Side-chain substitutions in a nanobody against a stress-response A/B barrel protein

The target, a bacterial stress-response A/B barrel domain-containing protein: MIKHIVAWKLKEENKKENALKIKVALEDLKDFIPEIKHIEVGINLNNTSAAMDVVLYSEFDNMNDLNSYQVNPHHVKTSNFVKSVVTERKVVDYEV

The starting binder, a nanobody: EVQLVESGGGVVQPGGSLRLSCAASGFPVSRAYLYWYRQAAGIERELIASITSYGKISYVDSVKGRFTISRDNSENTMYLQMNSLRAEDTGLYYCAAVRRENMDIVAVYWGQGTLVTVSS

Co-folded model of the target and the binder:
């Protein structure tokens, strides 16, 4: 089981609405990308100096499935939107 | 055309109840994330309740146990049952929907607001 975790900081412009859009856009991918075993997007509640704004938590059976997810056309279109509204991206991929 | 129309606001005494409706047209409520916001005078809108397209419900602490969000897919309507109302619940109540329009676009839609006044 591979856990794929991504955190973003958003641009200040339209930040609250863009966070809502990111959540729908990513969570909807479960309907189009069969490799996704679980997907959840969280929006940060506690605004500290170390805080990120939005987090993706996702699960895949293996690294090949994660790689297939990342190149899937539905993911690529969603990733392009996310890139247009964020200033920072951090990633952790791990196995359990 | 996508529209959200709130109704059910009014004047009520403390401890009373109201049921707000958010009637949707142009999309099925089962395919959107749905939200209730409220706005007290001079303050930004605050999120108070939500339901995702897959049925996950969330509330802010100030309304938990008193307010119940629901949706009726056959009526294409979201509801907010508000019980044990308090003076601080006074404000404009807005519904919002966030949905995918197509592969490229996710949009946010707002209703016009319905006024709730809690006074003795």
């Amino acid at each position: 089981m591979i856990k794929h975790i991504v955190a973003w900081k958003l641009k200040e412009e339209n930040k609250k609405e863009n966070a809502l859009k990111i959540k729908v856009a990513l969570e909807d991918l479960k309907d189009f990308i069969p490799e996704i075993k679980h997907i959840e997007v969280g929006i940060n509640l506690n605004n500290t100096s170390a805080a990120m704004d939005v987090v993706l938590y996702s699960e895949f059976d293996n690294m090949n499935d994660l790689n297939s997810y990342q190149v899937n056309p539905h993911h690529v279109k969603t990733s392009n939107f996310v890139k247009s509204v964020v200033t920072e991206r951090k990633v952790v991929d791990y196995e359990v | 055309e996508v529209q959200l129309v709130e109704s059910g606001g009014g004047v009520v005494q403390p401890g009373g109840s109201l049921r707000l409706s958010c009637a949707a047209s142009g999309f099925p409520v089962s395919r959107a994330y749905l939200y209730w916001y409220r706005q007290a005078a001079g303050i930004e809108r605050e999120l108070i309740a939500s339901i995702t397209s897959y049925g996950k419900i969330s509330y802010v602490d100030s309304v938990k146990g008193r307010f119940t969000i629901s949706r009726d897919n056959s009526e294409n309507t979201m509801y907010l049952q508000m019980n044990s109302l308090r003076a601080e619940d006074t404000g404009l109540y807005y519904c919002a929907a966030v949905r995918r329009e197509n592969m490229d676009i996710v949009a946010v839609y707002w209703g016009q607001g319905t006024l709730v006044t809690v006074s003795s």

The site lay on the target's helices, where nonpolar L20, V24 and A25 sat among charged K16, E17, K21, K23, E27 and D28, with H74 and K77 alongside. The nanobody met it with its three binding loops, CDR1 to CDR3, and with framework residues E44 and W110. Numbering runs sequentially along each chain and follows no antibody scheme.

All structures and binding changes were computed predictions, unconfirmed by measurement. Each round altered the working design, meaning the best variant so far, and was judged against it.

With Y33S in round 1, predicted binding weakened sharply. This CDR1 tyrosine had rested against target K23, V24 and E27 and formed a hydrogen bond to E27. Serine retained a hydroxyl but probably could neither reach the glutamate nor cover the same surface, and the variant could not be placed reliably on the target.

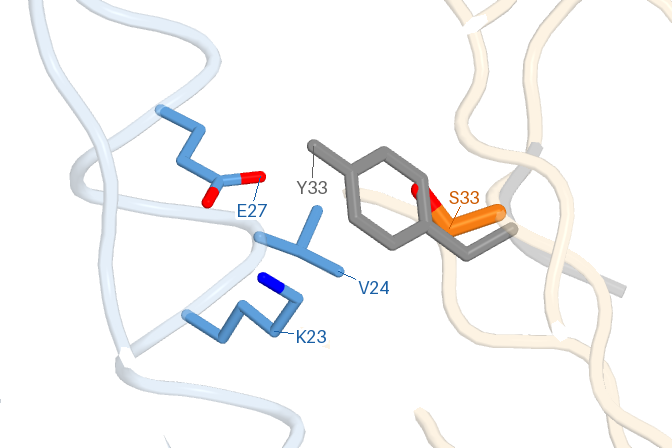
Y33S, with the old side chain in gray, the new one in orange and target K23, V24 and E27 in blue. Throughout, dashed lines are the polar contacts of just the one model drawn; the description keeps to bonds found in a majority of the models.

Round 2's substitution, V108M, was predicted to enhance affinity. In CDR3, valine had touched target E17 and K21, whereas methionine touched E17 and L20, suggesting that its longer, flexible chain reached the nonpolar patch more easily. Elsewhere, binder Y54, V98 and D104 gained packing against target E27, K21 and K77, respectively, while binder W110 lost its hydrogen bond to target E17. V108M was kept.

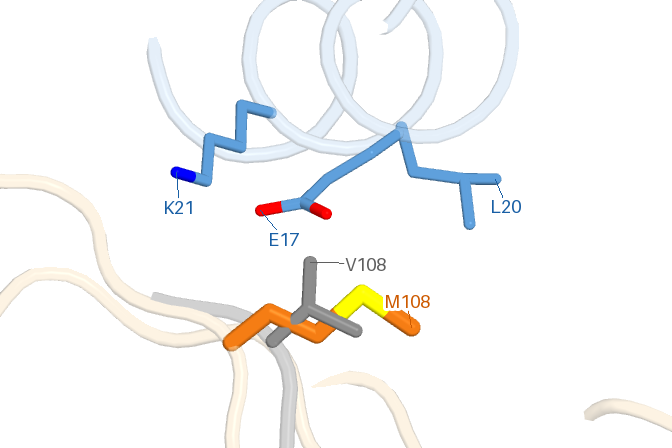
V108M beside target E17, L20 and K21.

In round 3, V98A greatly weakened computed affinity for the target. This CDR3 valine had nestled against target L20, K21 and V24, and the alanine variant gave no dependable model of the complex. Removing two methyl groups probably left a gap over the nonpolar patch.

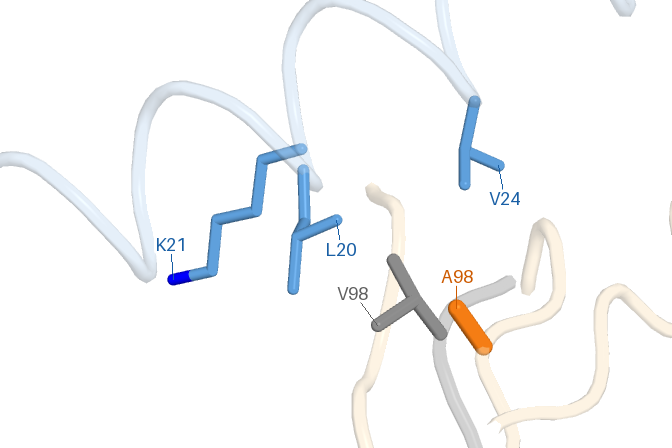
V98A beside target L20, K21 and V24.

Under E101V in round 4, predicted affinity moved upward. Neither glutamate nor valine at this CDR3 position touched the target consistently, so the contacts did not explain the gain. The substitution joined V108M in the working design.

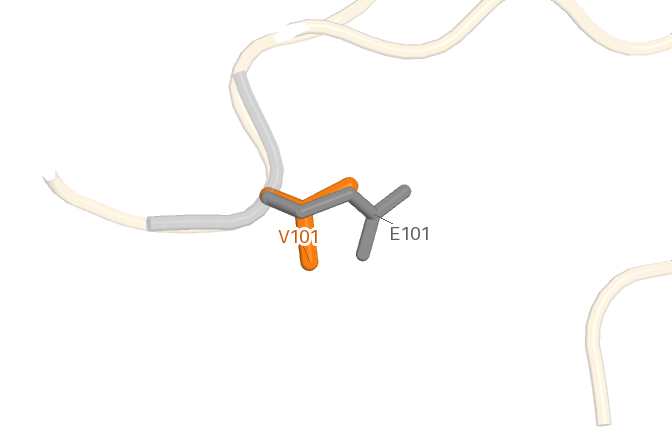
E101V, with no target residue near enough to be drawn.

As a result of Y33F in round 5, modelled affinity decreased steeply. Phenylalanine preserved the ring that had lain against target K23 and V24 but lacked the hydroxyl that bonded to E27, and the binding arrangement became uncertain. Taken with the serine result, this suggested that the position needed ring and hydroxyl together.

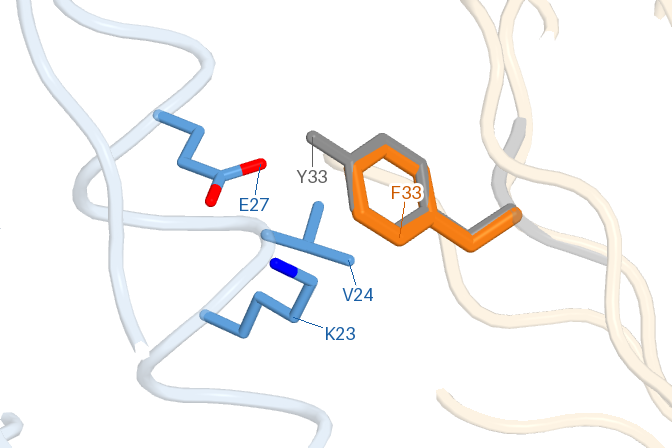
Y33F beside target K23, V24 and E27.

Carrying R100K in round 6, the nanobody was expected to bind far more weakly than the working design. The CDR3 arginine had formed a salt bridge with target D28, leaned on D28 and F32, and donated a hydrogen bond to the backbone of A25. No trustworthy complex emerged with lysine, which kept the charge but probably could not replace the broad, flat group through which arginine engages several partners at once.

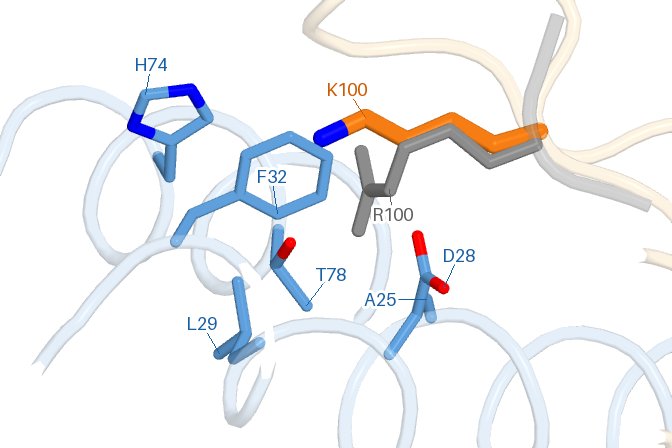
R100K superimposed on the earlier design's pose, with target A25, D28, F32 and T78.

With V106Q in round 7, predicted binding became much weaker. This CDR3 valine had covered target K21, V24 and A25, and the variant's placement was unresolved. Glutamine probably brought a polar amide onto a surface that offered little to replace its hydrogen bonds with water.

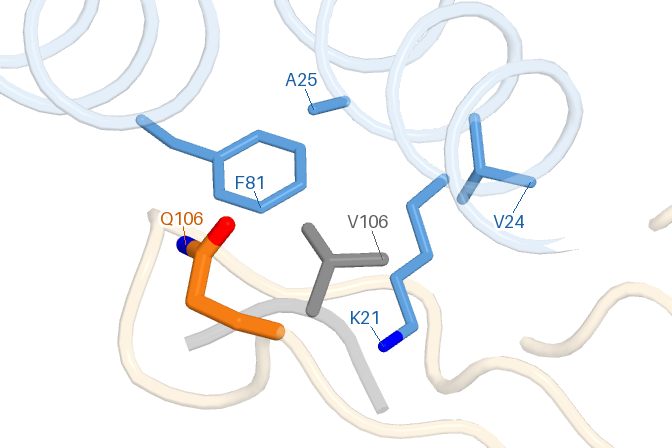
V106Q beside target K21, V24, A25 and F81.

Round 8's Y54V was classed as roughly neutral for predicted affinity. The CDR2 tyrosine had formed a hydrogen bond to target E27, while valine made no lasting contact. That bond therefore seemed less important than the one from binder Y33 to the same glutamate. The working design retained Y54.

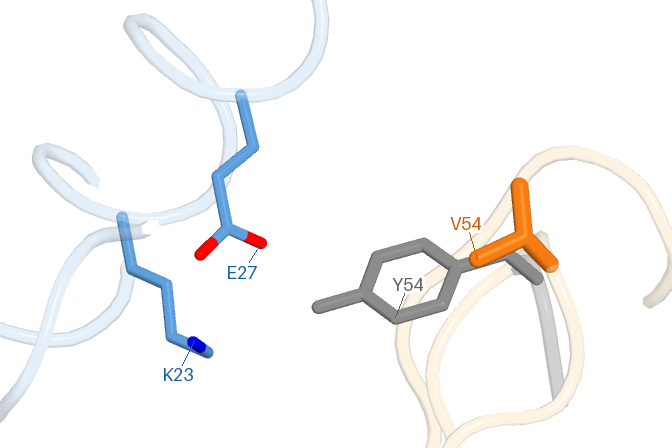
Y54V beside target K23 and E27.

In round 9, M108H severely weakened modelled affinity for the target. Methionine had lain against target E17 and L20, but histidine yielded no convincing bound structure. Its rigid, polar ring presumably suited this spot less well than the nonpolar chains of either methionine or valine.

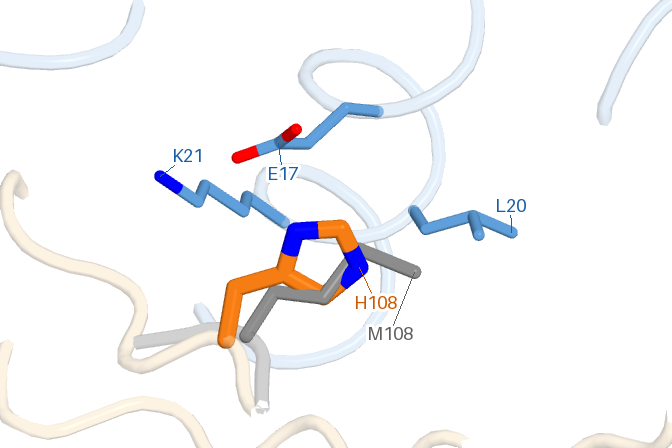
M108H superimposed on the earlier design's pose, with target E17, L20 and K21.

Under Y35W/Y54K in round 10, computed affinity moved far downward. In CDR1, tryptophan touched target L20 as tyrosine had, but binder V98 lost its contact with that leucine. In CDR2, lysine exchanged the hydrogen bond to target E27 for a salt bridge with target D31. The larger ring may have disturbed packing around the leucine, although neither substitution was tested alone and either could have caused the loss.

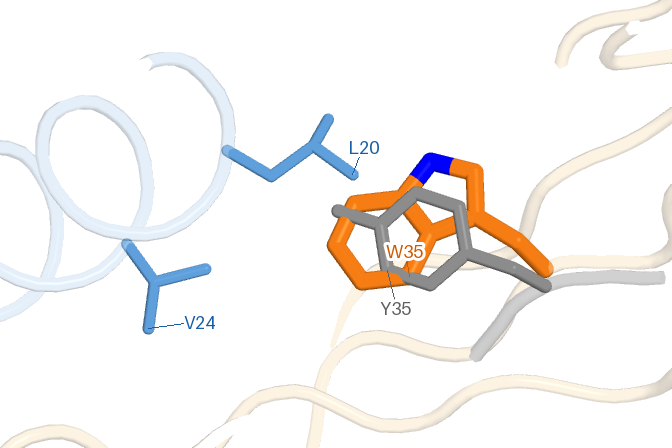
Y35W beside target L20 and V24.

As a result of D104W in round 11, predicted affinity decreased. The CDR3 aspartate had both touched target K77 and formed a salt bridge with it, whereas tryptophan kept only the packing. The cost could have come from the lost charge pair or from fitting a bulky ring into the loop.

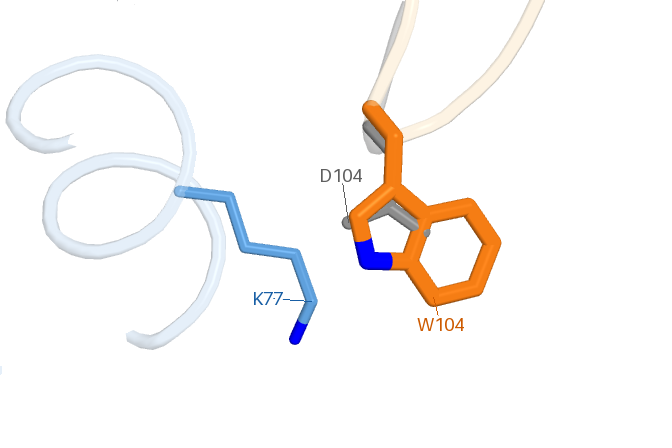
D104W beside target K77.

Carrying V106W in round 12, the nanobody was predicted to be a much weaker binder than the working design. Valine's fit against target K21, V24 and A25 gave way to an ill-defined complex. Tryptophan is hydrophobic but was probably too large, which together with the glutamine result pointed to a need for a compact nonpolar side chain.

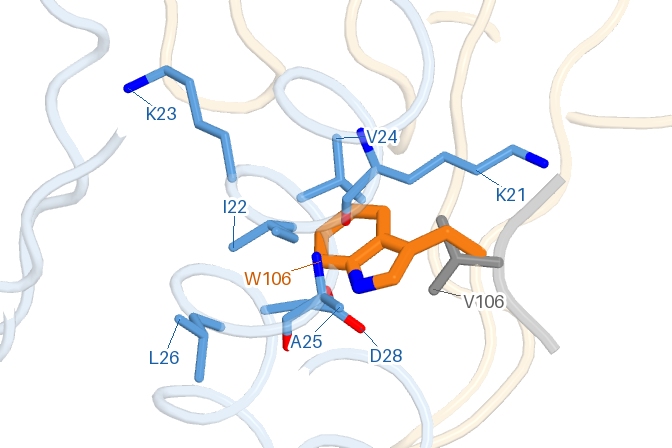
V106W superimposed on the earlier design's pose, with target K21, V24, A25 and their neighbors.

With R100Y in round 13, modelled binding weakened drastically. Arginine had engaged target A25, D28 and F32, and no reliable arrangement was found without it. Tyrosine offered a flat surface and a hydrogen bond donor, but probably could not make up for the missing positive charge opposite the aspartate.

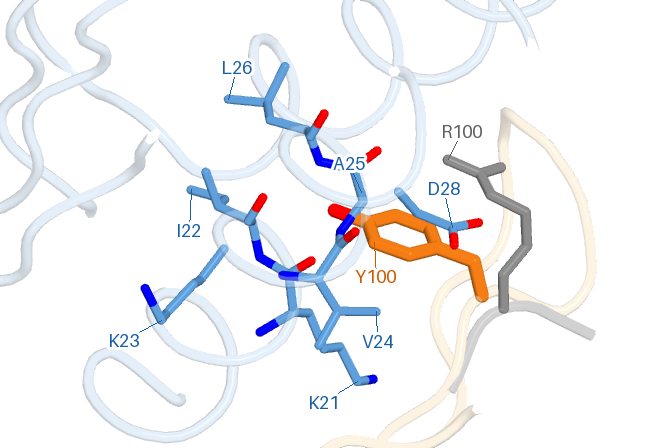
R100Y superimposed on the earlier design's pose, with target V24, A25, D28 and their neighbors.

Round 14's D104G was computed to be affinity-enhancing. Glycine gave up the salt bridge and only grazed target K77, and binder M103 lost a contact with target P73, so the contacts did not account for the improvement. The salt bridge was apparently dispensable, making bulk the likelier problem with tryptophan, while glycine may have let the loop bend more comfortably. D104G was carried forward.

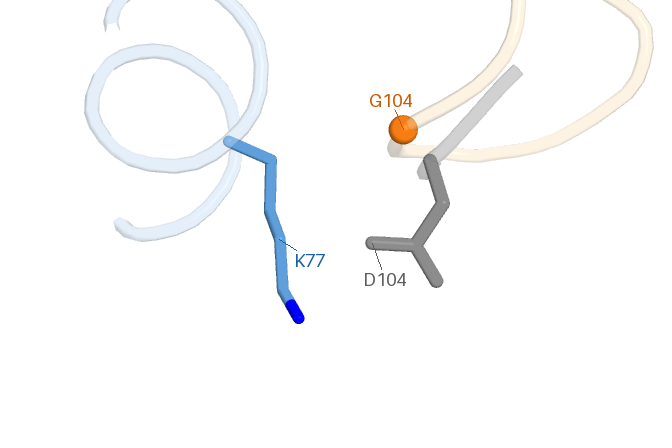
D104G beside target K77.

In round 15, R100E greatly reduced predicted affinity for the target. In the working design, arginine had paired with target D28 and formed hydrogen bonds to T78 and the backbone of A25. The variant had no well-defined binding position, plausibly because glutamate set one negative charge against another.

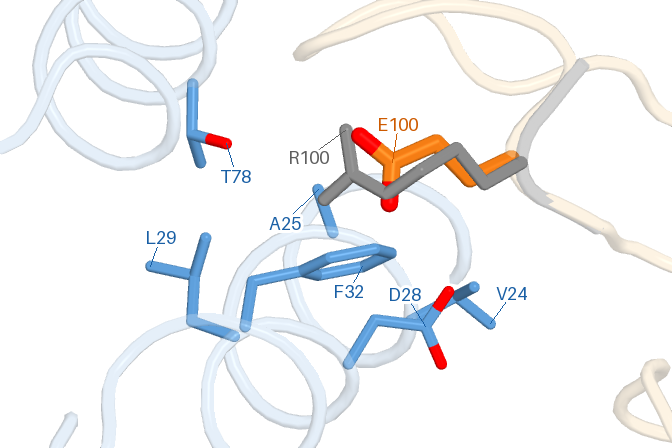
R100E superimposed on the earlier design's pose, with target A25, D28, F32 and T78.

Under R31K/A107V in round 16, modelled affinity moved upward. Binder position 31 in CDR1 made no persistent contact before or after, and position 107 in CDR3 merely brushed target K21 in both forms. Binder R100 gained packing against target F32 but lost its hydrogen bond to the A25 backbone, and binder M103 regained target P73. A small adjustment of CDR3 may have helped, but the benefit could not be assigned to either substitution. Both were kept.

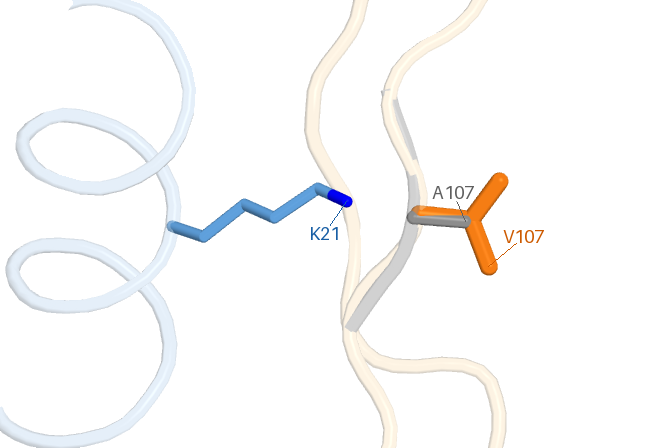
A107V beside target K21.

As a result of Y33V in round 17, computed affinity decreased sharply. Tyrosine had still spanned target K23, V24 and E27, and with valine the complex could not be modelled with confidence. A short nonpolar side chain probably replaced neither the ring's coverage nor its hydrogen bond to the glutamate.

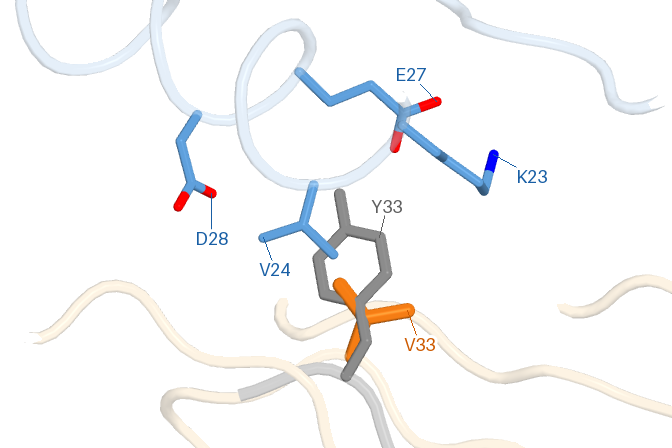
Y33V beside target K23, V24, E27 and D28.

Carrying Y33W in round 18, the nanobody was expected to bind far less tightly than the working design. No clear bound arrangement replaced tyrosine's contacts with target K23, V24 and E27. Tryptophan is aromatic and can donate a hydrogen bond, but its wider ring and differently placed donor presumably did not match the site.

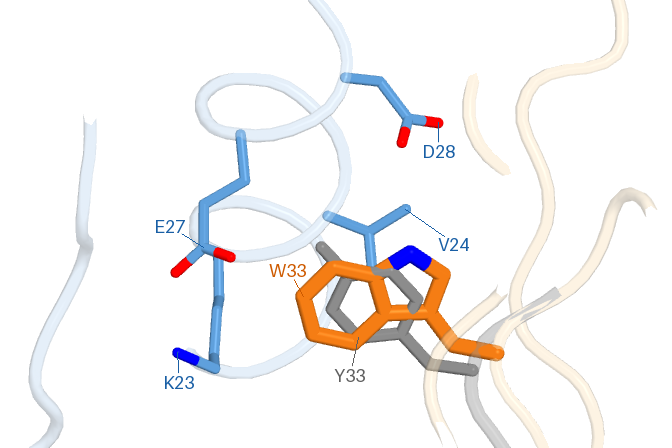
Y33W beside target K23, V24, E27 and D28.

With Y54F in round 19, predicted binding weakened. Tyrosine had both packed against target E27 and formed a hydrogen bond to it, whereas phenylalanine scarcely reached it. Binder R100 meanwhile recovered its bond to the target's A25 backbone. Because valine had been tolerated earlier, the missing hydroxyl was not a sufficient explanation. A large ring without a polar tip may have been awkward beside the glutamate, or the intervening substitutions may have changed the position's role. Y54 stayed.

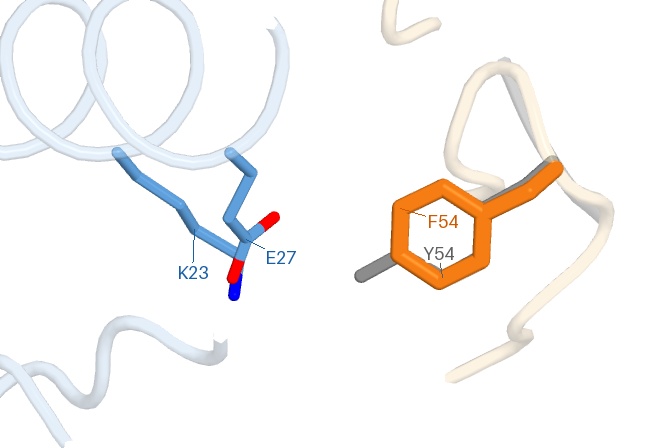
Y54F beside target K23 and E27.

The best design overall carried R31K/E101V/D104G/A107V/V108M and was predicted to bind far better than the start, in a confidently modelled complex.

Its sequence: EVQLVESGGGVVQPGGSLRLSCAASGFPVSKAYLYWYRQAAGIERELIASITSYGKISYVDSVKGRFTISRDNSENTMYLQMNSLRAEDTGLYYCAAVRRVNMGIVVMYWGQGTLVTVSS

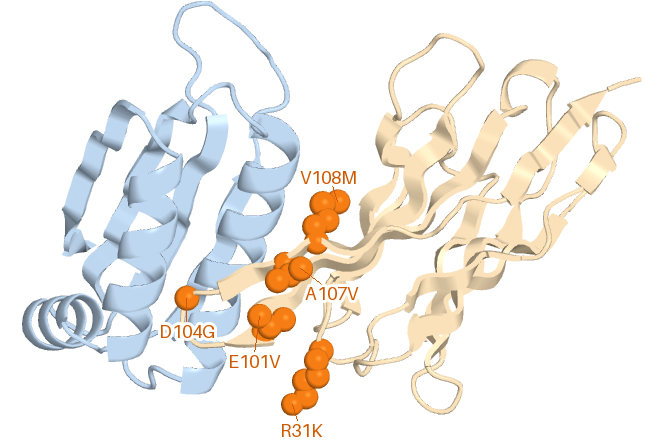
The final complex, with the target in pale blue, the binder in pale orange and side chains that differ from the start as orange spheres.

Against this target, the predictions favored compact nonpolar packing flanked by precise polar contacts. Binder V98 and V106 covered the patch formed by target L20, K21, V24 and A25, with methionine preferred at binder position 108 near target E17. The polar anchors were binder Y33, whose ring and hydroxyl met target E27, and binder R100, which paired with target D28 and rested on F32. Binder Y35, E44, Y54 and M103 completed the interface against target L20, K16, E27 and the P73, H74 and K77 cluster, respectively, although E44 and M103 were never varied.

Where the binder made little contact, the predictions favored glycine at 104, valine at 101 and the K31/V107 pair. They disfavored every replacement tried for Y33 and R100, however conservative, as well as a smaller side chain at 98, a larger or polar one at 106, histidine at 108, tryptophan at 104, phenylalanine at 54 and the Y35W/Y54K combination.